The binder covered a surface where helices, strands and loops meet on a DUF3828 domain-containing protein from Sphingobacteriales (the sequence may be a single domain of it). Aromatic and aliphatic side chains lay there alongside polar and charged ones. The binder was a 64-residue, three-helix miniprotein.

Target sequence: MNKSFYILFLFITNSVYGQSDQKYWDNWNKNYPEVDIVSILKQEKLYADSIEKNPAIPRYYSRLDNYRFKAVYLGKTRATSQEVITSMKNVYKLFTGNASRLDGMIESEVLFKIGQEETWMPVQPQILEALKKEVKKGNMLTVYCLHFNEHNSKNILYNTFLISEFYK

Starting binder sequence: RNKYRLKGPKENLVKEKKKLRKEGKTPEEIKKELKKVVEEYRPMLIDLNVEELKKEVEEIVKNM

Modelled complex:
């Protein structure tokens, strides 16, 4: 079997066999662009601090963004606090019109390390099931997240990341 | 791997269909309402997942 025949065979089989997986991940990557999450969180904190010092600026703001970033799975799970659930529902209602679709989808958080910080991240139950099955504690993943950002009238800043998918 | 990613949303579509049938809605009314549910899930999904859920709506209504 000559070398050019082998290369063509590998290219053809890889393209055909991997095409559904590639299309799936291409779609996630398109909808969830990669970001520097540490920089984003720093800028959110700076913005929150600046508006808190300026009474002319409305206190309330929110954001719902999609992106991906690398984080280390730490293997711990806890119940999402009602305070966080309420904030996520406020944001989801503002951007989509209906917070009820979060019901049953955000009740658990998993612990990740993002840069040097440990962060509890809400996770859809079917994704939690996959994390436990497929990922060991200490493994680095790409996480595909909805960023629920809210600053309220009491100057409480929320940066909550709902995990919608992961790649190892 | 992808099939269990949509298990929850698919189950919710079936639950919503059952509720709407108990309310006396027609298959066409149910189809319209289920499409709204799919759009409410869109922020948590990708286009391929949305298309899969739209196919699920069609199957749910066809089996009525």
């Amino acid at each position: 079997m000559n070398k050019s025949f082998y290369i063509l065979f590998l290219f053809i089989t890889n393209s055909v066999y991997g095409q559904s997986d590639q299309k799936y991940w291409d779609n996630w990557n398109k909808n969830y662009p990669e970001v520097d999450i540490v920089s984003i969180l720093k800028q959110e904190k700076l913005y929150a601090d600046s508006i808190e010092k300026n009474p002319a600026i409305p206190r309330y703001y929110s954001r719902l963004d999609n992106y991906r970033f690398k984080a280390v799975y730490l293997g711990k799970t806890r119940a999402t606090s009602q305070e966080v659930i309420t904030s996520m529902k406020n944001v989801y209602k503002l951007f989509t019109g209906n917070a009820s679709r979060l019901d049953g989808m955000i009740e658990s958080e998993v612990l990740f390390k993002i840069g040097q910080e440990e962060t509890w991240m809400p996770v859809q139950p079917q994704i939690l099931e996959a994390l436990k099955k497929e990922v060991k504690k200490g493994n680095m993943l790409t996480v595909y997240c909805l960023h629920f950002n809210e600053h309220n009238s009491k100057n409480i800043l929320y940066n909550t990341f709902l995990i919608s998918e992961f790649y190892k | 791997r992808n099939k269990y990613r949509l298990k929850g949303p698919k189950e919710n579509l079936v639950k919503e269909k059952k509720k709407l049938r108990k309310e006396g809605k027609t298959p066409e009314e149910i189809k319209k309402e289920l499409k709204k549910v799919v759009e409410e899930y869109r922020p948590m999904l990708i286009d391929l997942n949305v298309e899969e859920l739209k196919k699920e709506v069609e199957e749910i209504v066809k089996n009525m």

All structures and changes in binding described here were computed from predicted interfaces, and none was measured. Each mutant was made from the working design, the best found up to that point, and compared with it. Changed residues always belong to the binder, and the partners they contact belong to the target.

## Mutant 1: positions 44 and 46

Met44 to Phe with Ile46 to Ser was expected to give a weaker binder. Met44, in the second helix, had rested against the target's Tyr92, Leu102 and Leu162, and Ile46, in the following loop, against Tyr24, Asn27, Trp28 and Asn31. The mutant could not be placed reliably. Either a rigid ring at 44 or lost nonpolar surface at 46 may have been responsible, and both changes were dropped.

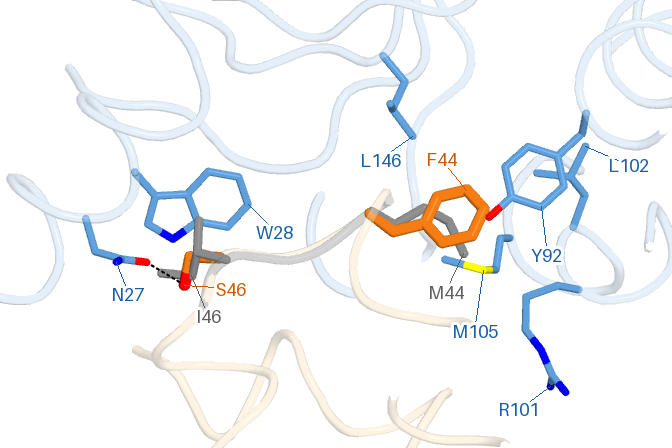
Met44 to Phe and Ile46 to Ser near the target's Trp28, Tyr92 and Leu102, with old side chains gray, new ones orange and target residues blue. These views use one predicted model apiece and draw its polar contacts as dashes; a bond that most other predictions lack is treated as absent in the text.

## Mutant 2: positions 43 and 48

With Pro43 to Ala and Leu48 to Ile, the binder was far less likely to bind, by the model. Pro43 had touched the target's Tyr92 and Thr96 and made a backbone hydrogen bond to Tyr32, while Leu48, in the third helix, lay against Lys23 and Asn27. No dependable arrangement replaced these contacts. Alanine frees the backbone and isoleucine branches closer to it, but their effects could not be separated. Neither was kept.

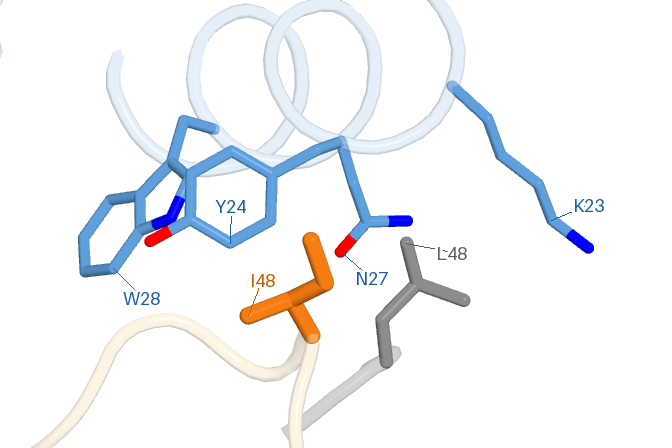
Leu48 to Ile, overlaid on the earlier complex beside the target's Lys23 and Asn27.

## Mutant 3: position 44

Met44 to Tyr was expected to make a much weaker binder, and was discarded. The methionine had fitted among the target's Tyr92, Leu102 and Leu162, whereas the tyrosine version had no well-defined position. Since the phenylalanine mutant had also lost ground, this hydrophobic patch may suit a slim, flexible chain better than a flat ring.

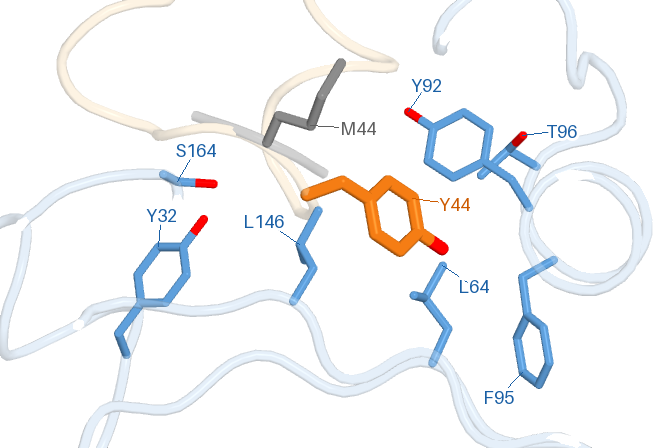
Met44 to Tyr among the target's Tyr32, Leu64, Tyr92 and Leu146.

## Mutant 4: position 43

Changing Pro43 to Tyr left the binder less likely to bind, by the model. Proline's compact ring had sat against the target's Tyr92 and Thr96, and with tyrosine the docking became uncertain. The larger residue may have crowded the site or altered the backbone near the end of the second helix. Proline stayed.

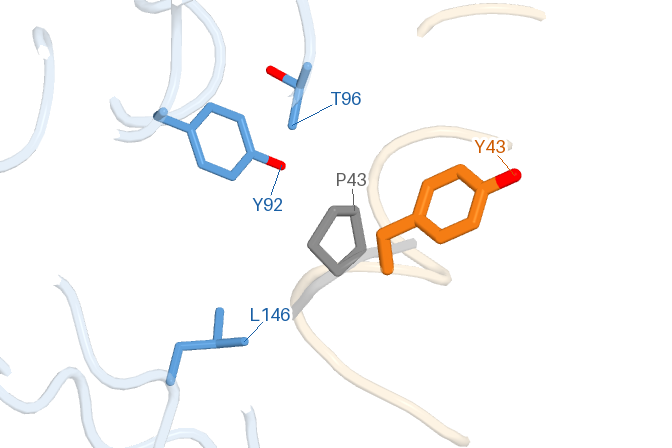
Pro43 to Tyr beside the target's Tyr92, Thr96 and Leu146.

## Mutant 5: position 41

Tyr41 to Arg produced what was expected to be a weaker binder. This second-helix tyrosine had lain against the target's Arg101, a favorable neighbor for an aromatic ring. Arginine would put like charges together, which may explain why the model could not settle on a complex. The change was set aside.

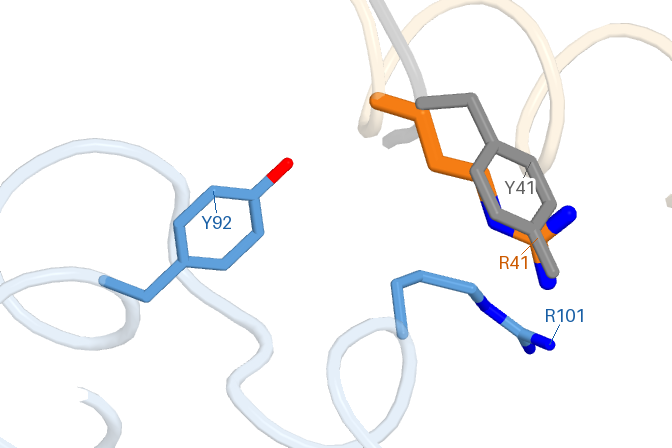
Tyr41 to Arg, overlaid on the earlier complex near the target's Tyr92 and Arg101.

## Mutant 6: position 40

The Glu40 to Ile mutant was less likely to bind, by the model, and was not kept. From the second helix, Glu40 had formed a salt bridge with the target's Arg101, a hydrogen bond to Asn98 and a backbone hydrogen bond to Tyr92. Isoleucine has neither a charge nor a polar side chain, and their loss plausibly explains the uncertain placement of this mutant.

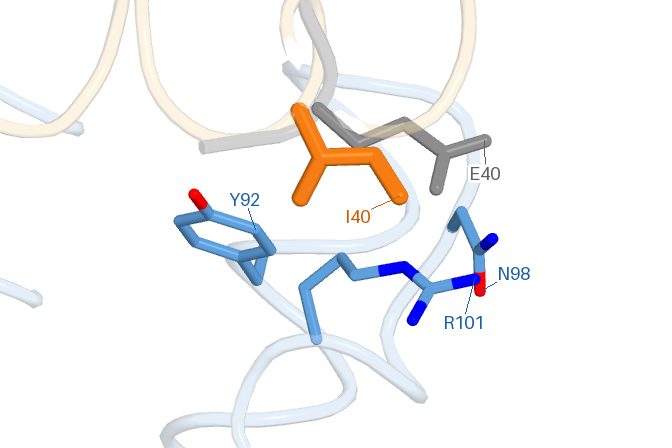
Glu40 to Ile, overlaid on the earlier complex with the target's Tyr92, Asn98 and Arg101.

## Mutant 7: positions 9 and 43

A weaker binder was expected from Pro9 to Gln together with Pro43 to Leu. Pro9, in the first helix, had only grazed the target's Met105 and Gln126, while Pro43 leaned on Tyr92 and Thr96. The mutant gave no trustworthy complex. Replacing two prolines may have changed the binder's shape, though neither change could be blamed individually. Both were dropped.

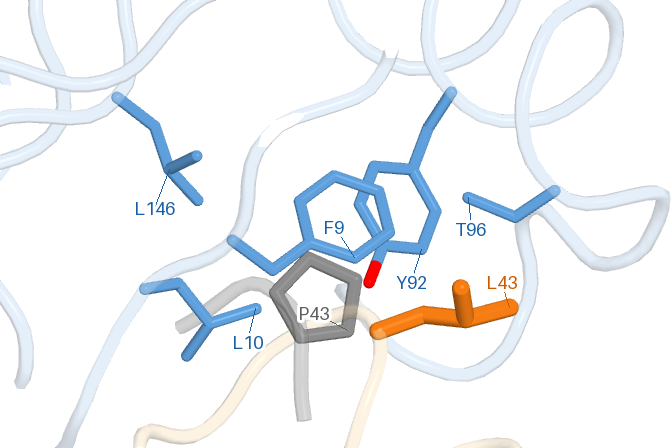
Pro43 to Leu near the target's Tyr92, Thr96 and Leu146.

## Mutant 8: position 9

Pro9 to Leu made the binder much less likely to bind, by the model, and its position on the target became unclear. The proline's faint contacts with the target's Met105 and Gln126 did not account for so large an effect. Its role may instead have been to shape the first helix, and it was retained.

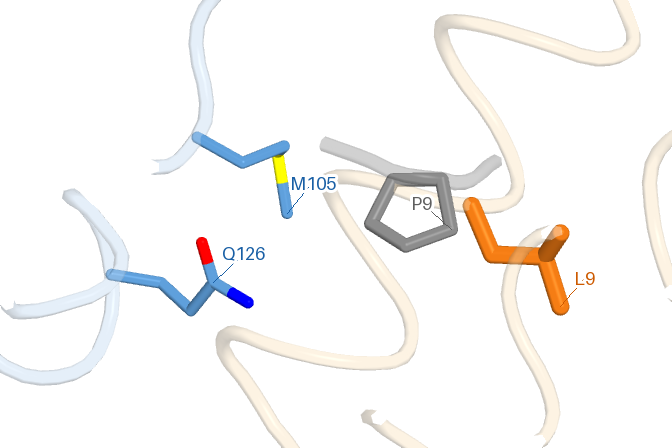
Pro9 to Leu, overlaid on the earlier complex beside the target's Met105 and Gln126.

## Mutant 9: position 1

Arg1 to Lys was expected to give a stronger binder, and became the working design. The terminal arginine had formed a salt bridge with the target's Glu134, whereas lysine held no consistent contact in this prediction. Elsewhere, the binder's Pro9 settled against Met105, and Pro43 against Leu64 and Leu146. The gain may have come from this closer seating, but the contacts did not show how lysine caused it.

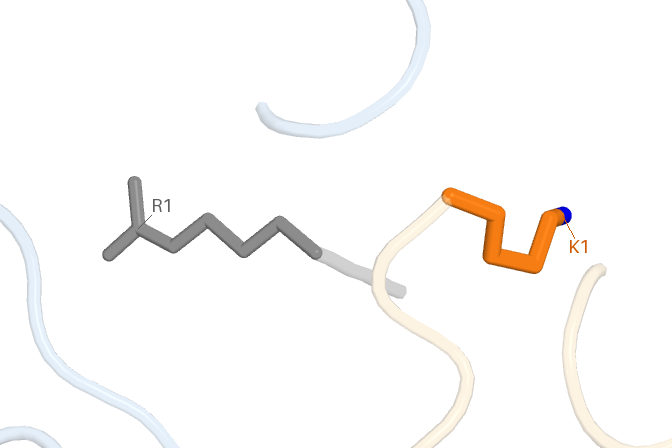
Arg1 to Lys, with the old binder overlaid on the new complex and no target residue close enough to draw.

## Mutant 10: position 41

Tyr41 to Arg, now made alongside Lys1, was expected to be a much weaker binder. The tyrosine's contact with the target's Arg101 again gave way to an unresolved complex. The same direction in two backgrounds supported the inference that a positive charge fits poorly here, and tyrosine stayed.

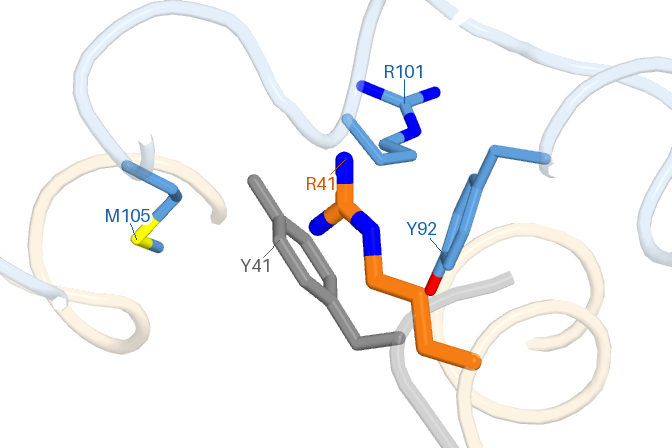
Tyr41 to Arg, overlaid on the earlier complex near the target's Arg101 and Met105.

## Mutant 11: position 41

With Tyr41 to Trp, the binder was far less likely to bind, by the model. Tryptophan could in principle lie against the target's Arg101 as tyrosine had, yet no reliable binding position emerged. Aromatic character alone was apparently insufficient, and ring size or shape may also have mattered. The change was discarded.

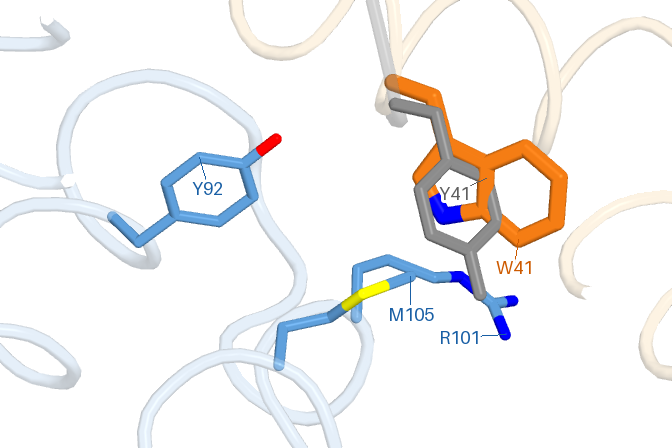
Tyr41 to Trp, overlaid on the earlier complex with the target's Tyr92, Arg101 and Met105.

## Mutant 12: position 40

A much weaker binder was expected when Glu40 was changed to Tyr. The glutamate had engaged the target's Asn98 and Arg101, and the mutant could not be docked with confidence. Tyrosine can form hydrogen bonds but is neutral and bulky, so it was probably a poor substitute for the salt bridge. It was not kept.

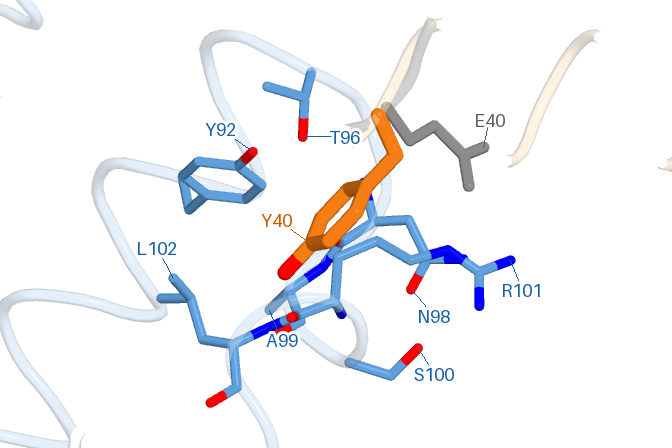
Glu40 to Tyr, overlaid on the earlier complex near the target's Asn98, Arg101 and Leu102.

## Mutant 13: position 40

Glu40 to Ser left the binder much less likely to bind, by the model, and was dropped. No defined interface replaced the glutamate's bonds to the target's Asn98 and Arg101. Nonpolar, aromatic and small polar replacements had now all lost ground, pointing to the negative charge, and perhaps the reach of glutamate, as the useful feature.

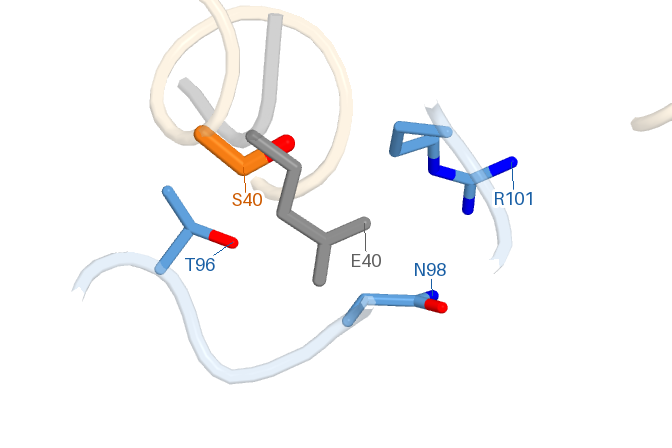
Glu40 to Ser, overlaid on the earlier complex beside the target's Thr96, Asn98 and Arg101.

## Mutant 14: position 46

Ile46 to Thr was expected to make a much stronger binder, and became the working design. Isoleucine had packed against the target's Tyr24, Asn27, Trp28, Asn31 and Tyr32. Threonine kept all but Tyr24 and added a hydrogen bond to Asn27. Nearby, the binder's Met44 and Leu45 gained backbone hydrogen bonds to Ser164 and Tyr32, respectively, while Asp47 and Leu48 lost theirs to Asn27.

Threonine's methyl and hydroxyl groups probably suited this mix of rings and amides. Serine lacks the methyl, but it had been tried only together with Met44 to Phe, so the two could not be compared directly.

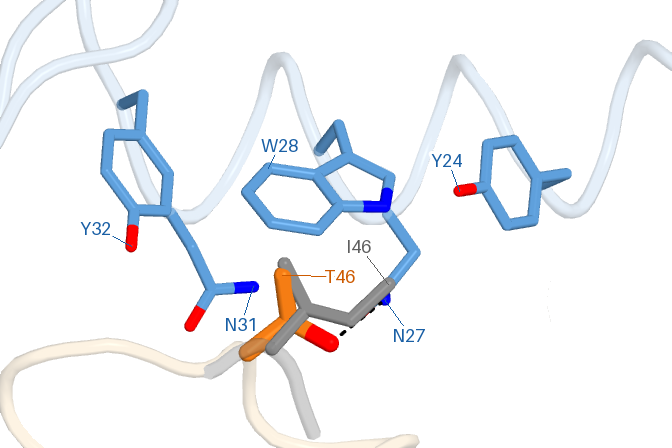
Ile46 to Thr among the target's Tyr24, Asn27, Trp28, Asn31 and Tyr32.

## Mutant 15: positions 8 and 48

Gly8 to Phe with Leu48 to Asn made the binder more likely to bind, by the model, and both changes were carried forward. Glycine, in the first helix, had made no lasting contact, whereas phenylalanine covered the target's Met105, Pro125 and Gln126. Asn48 kept leucine's contact with Asn27 but lost Lys23. The binder's Tyr41 also reached Met105, and Asp47 gained a hydrogen bond to Asn31. Burying more nonpolar surface under the ring was a plausible benefit, although neither change was tested alone.

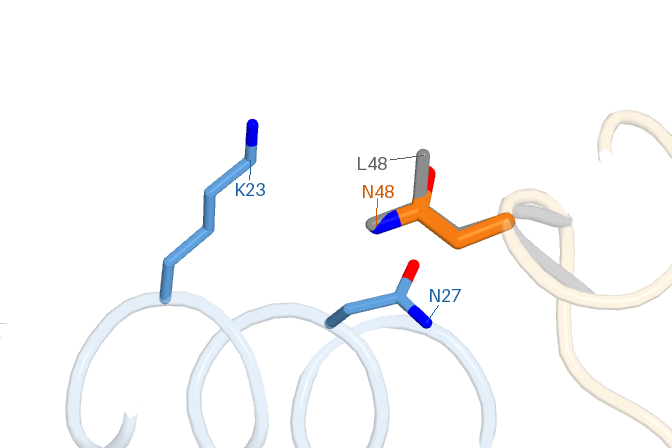
Leu48 to Asn beside the target's Lys23 and Asn27.

## Mutant 16: positions 5 and 45

The combination of Arg5 to Pro and Leu45 to Val was expected to be a much weaker binder. Arg5, in the first helix, had formed a salt bridge with the target's Glu165, packed on Ile127 and made a backbone hydrogen bond to Gln126. In the mutant the binder shifted, and Pro5 had only a backbone bond to Tyr32, while loop residue 45 lost its own bond to that tyrosine.

The binder's Met44 gained contact with Arg101, but Phe8 left Gln126 and Asp47 lost a hydrogen bond to Asn31. The missing salt bridge and proline's backbone restrictions could have contributed, as could the valine. Both changes were discarded.

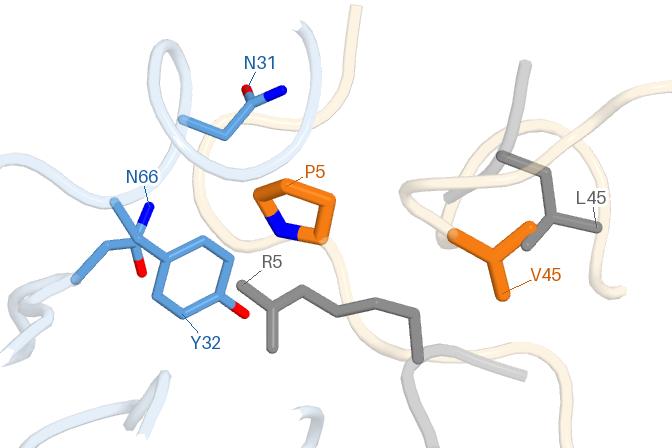
Arg5 to Pro and Leu45 to Val near the target's Asn31, Tyr32 and Asn66, with the old binder overlaid on the new complex.

## Mutant 17: positions 1 and 45

Lys1 to Met with Leu45 to Gln gave a mutant less likely to bind, by the model. In the working design, Lys1 had by now come to rest on the target's Tyr24 and form a salt bridge with Asp21, which methionine merely brushed. Gln45 preserved the backbone hydrogen bond to Tyr32. The contacts thus pointed toward the lost charge, without excluding an effect of glutamine. Neither change was kept.

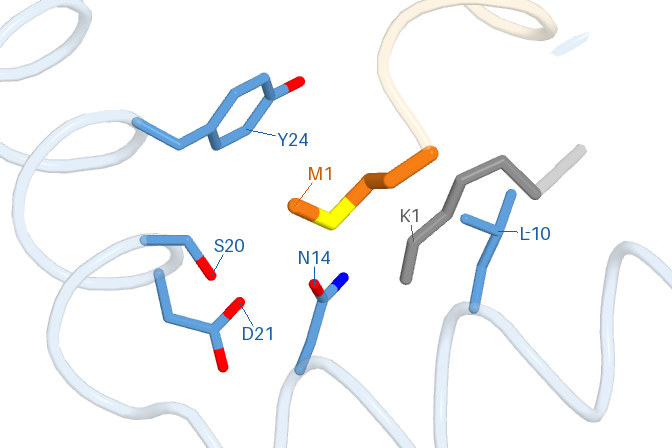
Lys1 to Met near the target's Asp21 and Tyr24.

## Mutant 18: positions 41 and 43

Tyr41 to Trp plus Pro43 to Tyr was expected to yield a weaker binder. Trp41 stayed against the target's Arg101 and hydrogen-bonded to its backbone, but lost Met105. Tyr43 kept proline's contacts with Leu64, Asn66, Thr96 and Leu146 and added a backbone bond to Tyr32, but lost Tyr92.

The binder's Pro9 also left Met105, Met44 left Tyr92, and Asp47 lost a hydrogen bond to Asn31. The larger rings seemed to cost more in fit than their new bonds repaid. Each had also lowered the prediction alone, and both were dropped.

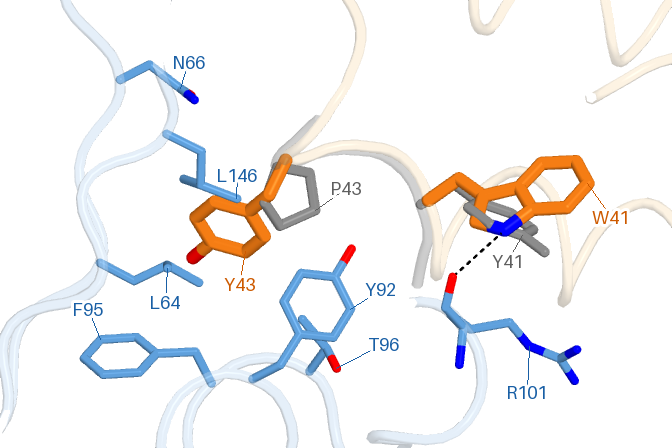
Tyr41 to Trp and Pro43 to Tyr among the target's Leu64, Tyr92, Thr96, Arg101 and Leu146.

## Mutant 19: positions 8 and 40

After Phe8 to His and Glu40 to Ile, the binder was far less likely to bind, by the model, and could not be located reliably on the target. Histidine put a smaller, more polar ring where phenylalanine had covered the target's Met105, Pro125 and Gln126, and isoleucine removed the salt bridge to Arg101. Isoleucine alone had already been unfavorable, so histidine's share was unknown. Neither was kept.

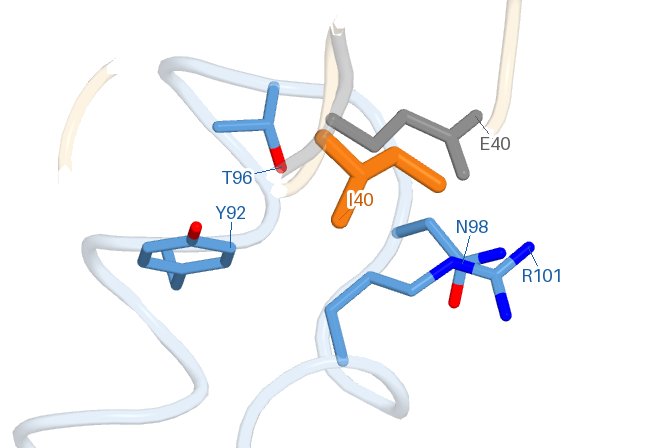
Glu40 to Ile, overlaid on the earlier complex with the target's Tyr92, Asn98 and Arg101.

## The resulting design

The best design overall was mutant 15, carrying Arg1 to Lys, Gly8 to Phe, Ile46 to Thr and Leu48 to Asn. It was expected to be a much stronger binder than the starting design, and its interface was predicted with confidence.

Final binder sequence: KNKYRLKFPKENLVKEKKKLRKEGKTPEEIKKELKKVVEEYRPMLTDNNVEELKKEVEEIVKNM

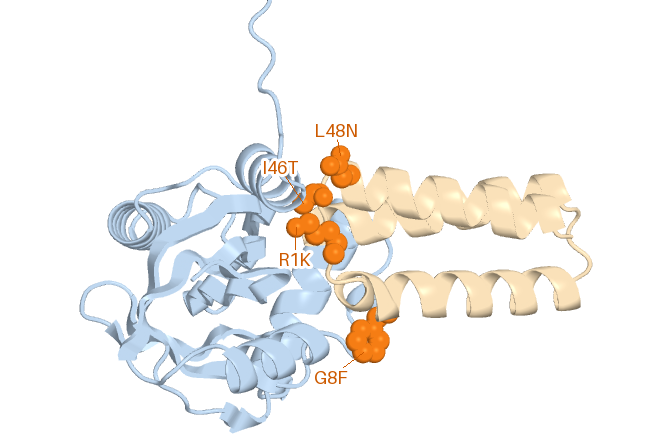
The whole final complex, with the target pale blue, the binder pale orange and side chains that differ from the start as orange spheres.

## What the predictions favored

The predictions favored a second helix carrying glutamate at 40 to meet the target's Asn98 and Arg101, and tyrosine at 41 against Arg101 and Met105. They also preferred compact proline at 43, against the target's Leu64, Tyr92, Thr96 and Leu146, and flexible methionine at 44, among Tyr92, Leu102, Met105 and Leu162. In the following loop, threonine at 46 gave a large predicted gain, packing on the target's Trp28 and Tyr32 while hydrogen-bonding to Asn27.

Toward the binder's N terminus, the favored design kept proline at 9 and placed Lys1 and Arg5 opposite the target's Asp21 and Glu165. Phenylalanine at 8 and asparagine at 48 were supported only as a pair, and the case for Arg5 also rested on a double change.

The changes to avoid, by the model, were neutral residues at 40, arginine or tryptophan at 41, aromatic rings at 43 or 44, and replacement of either proline.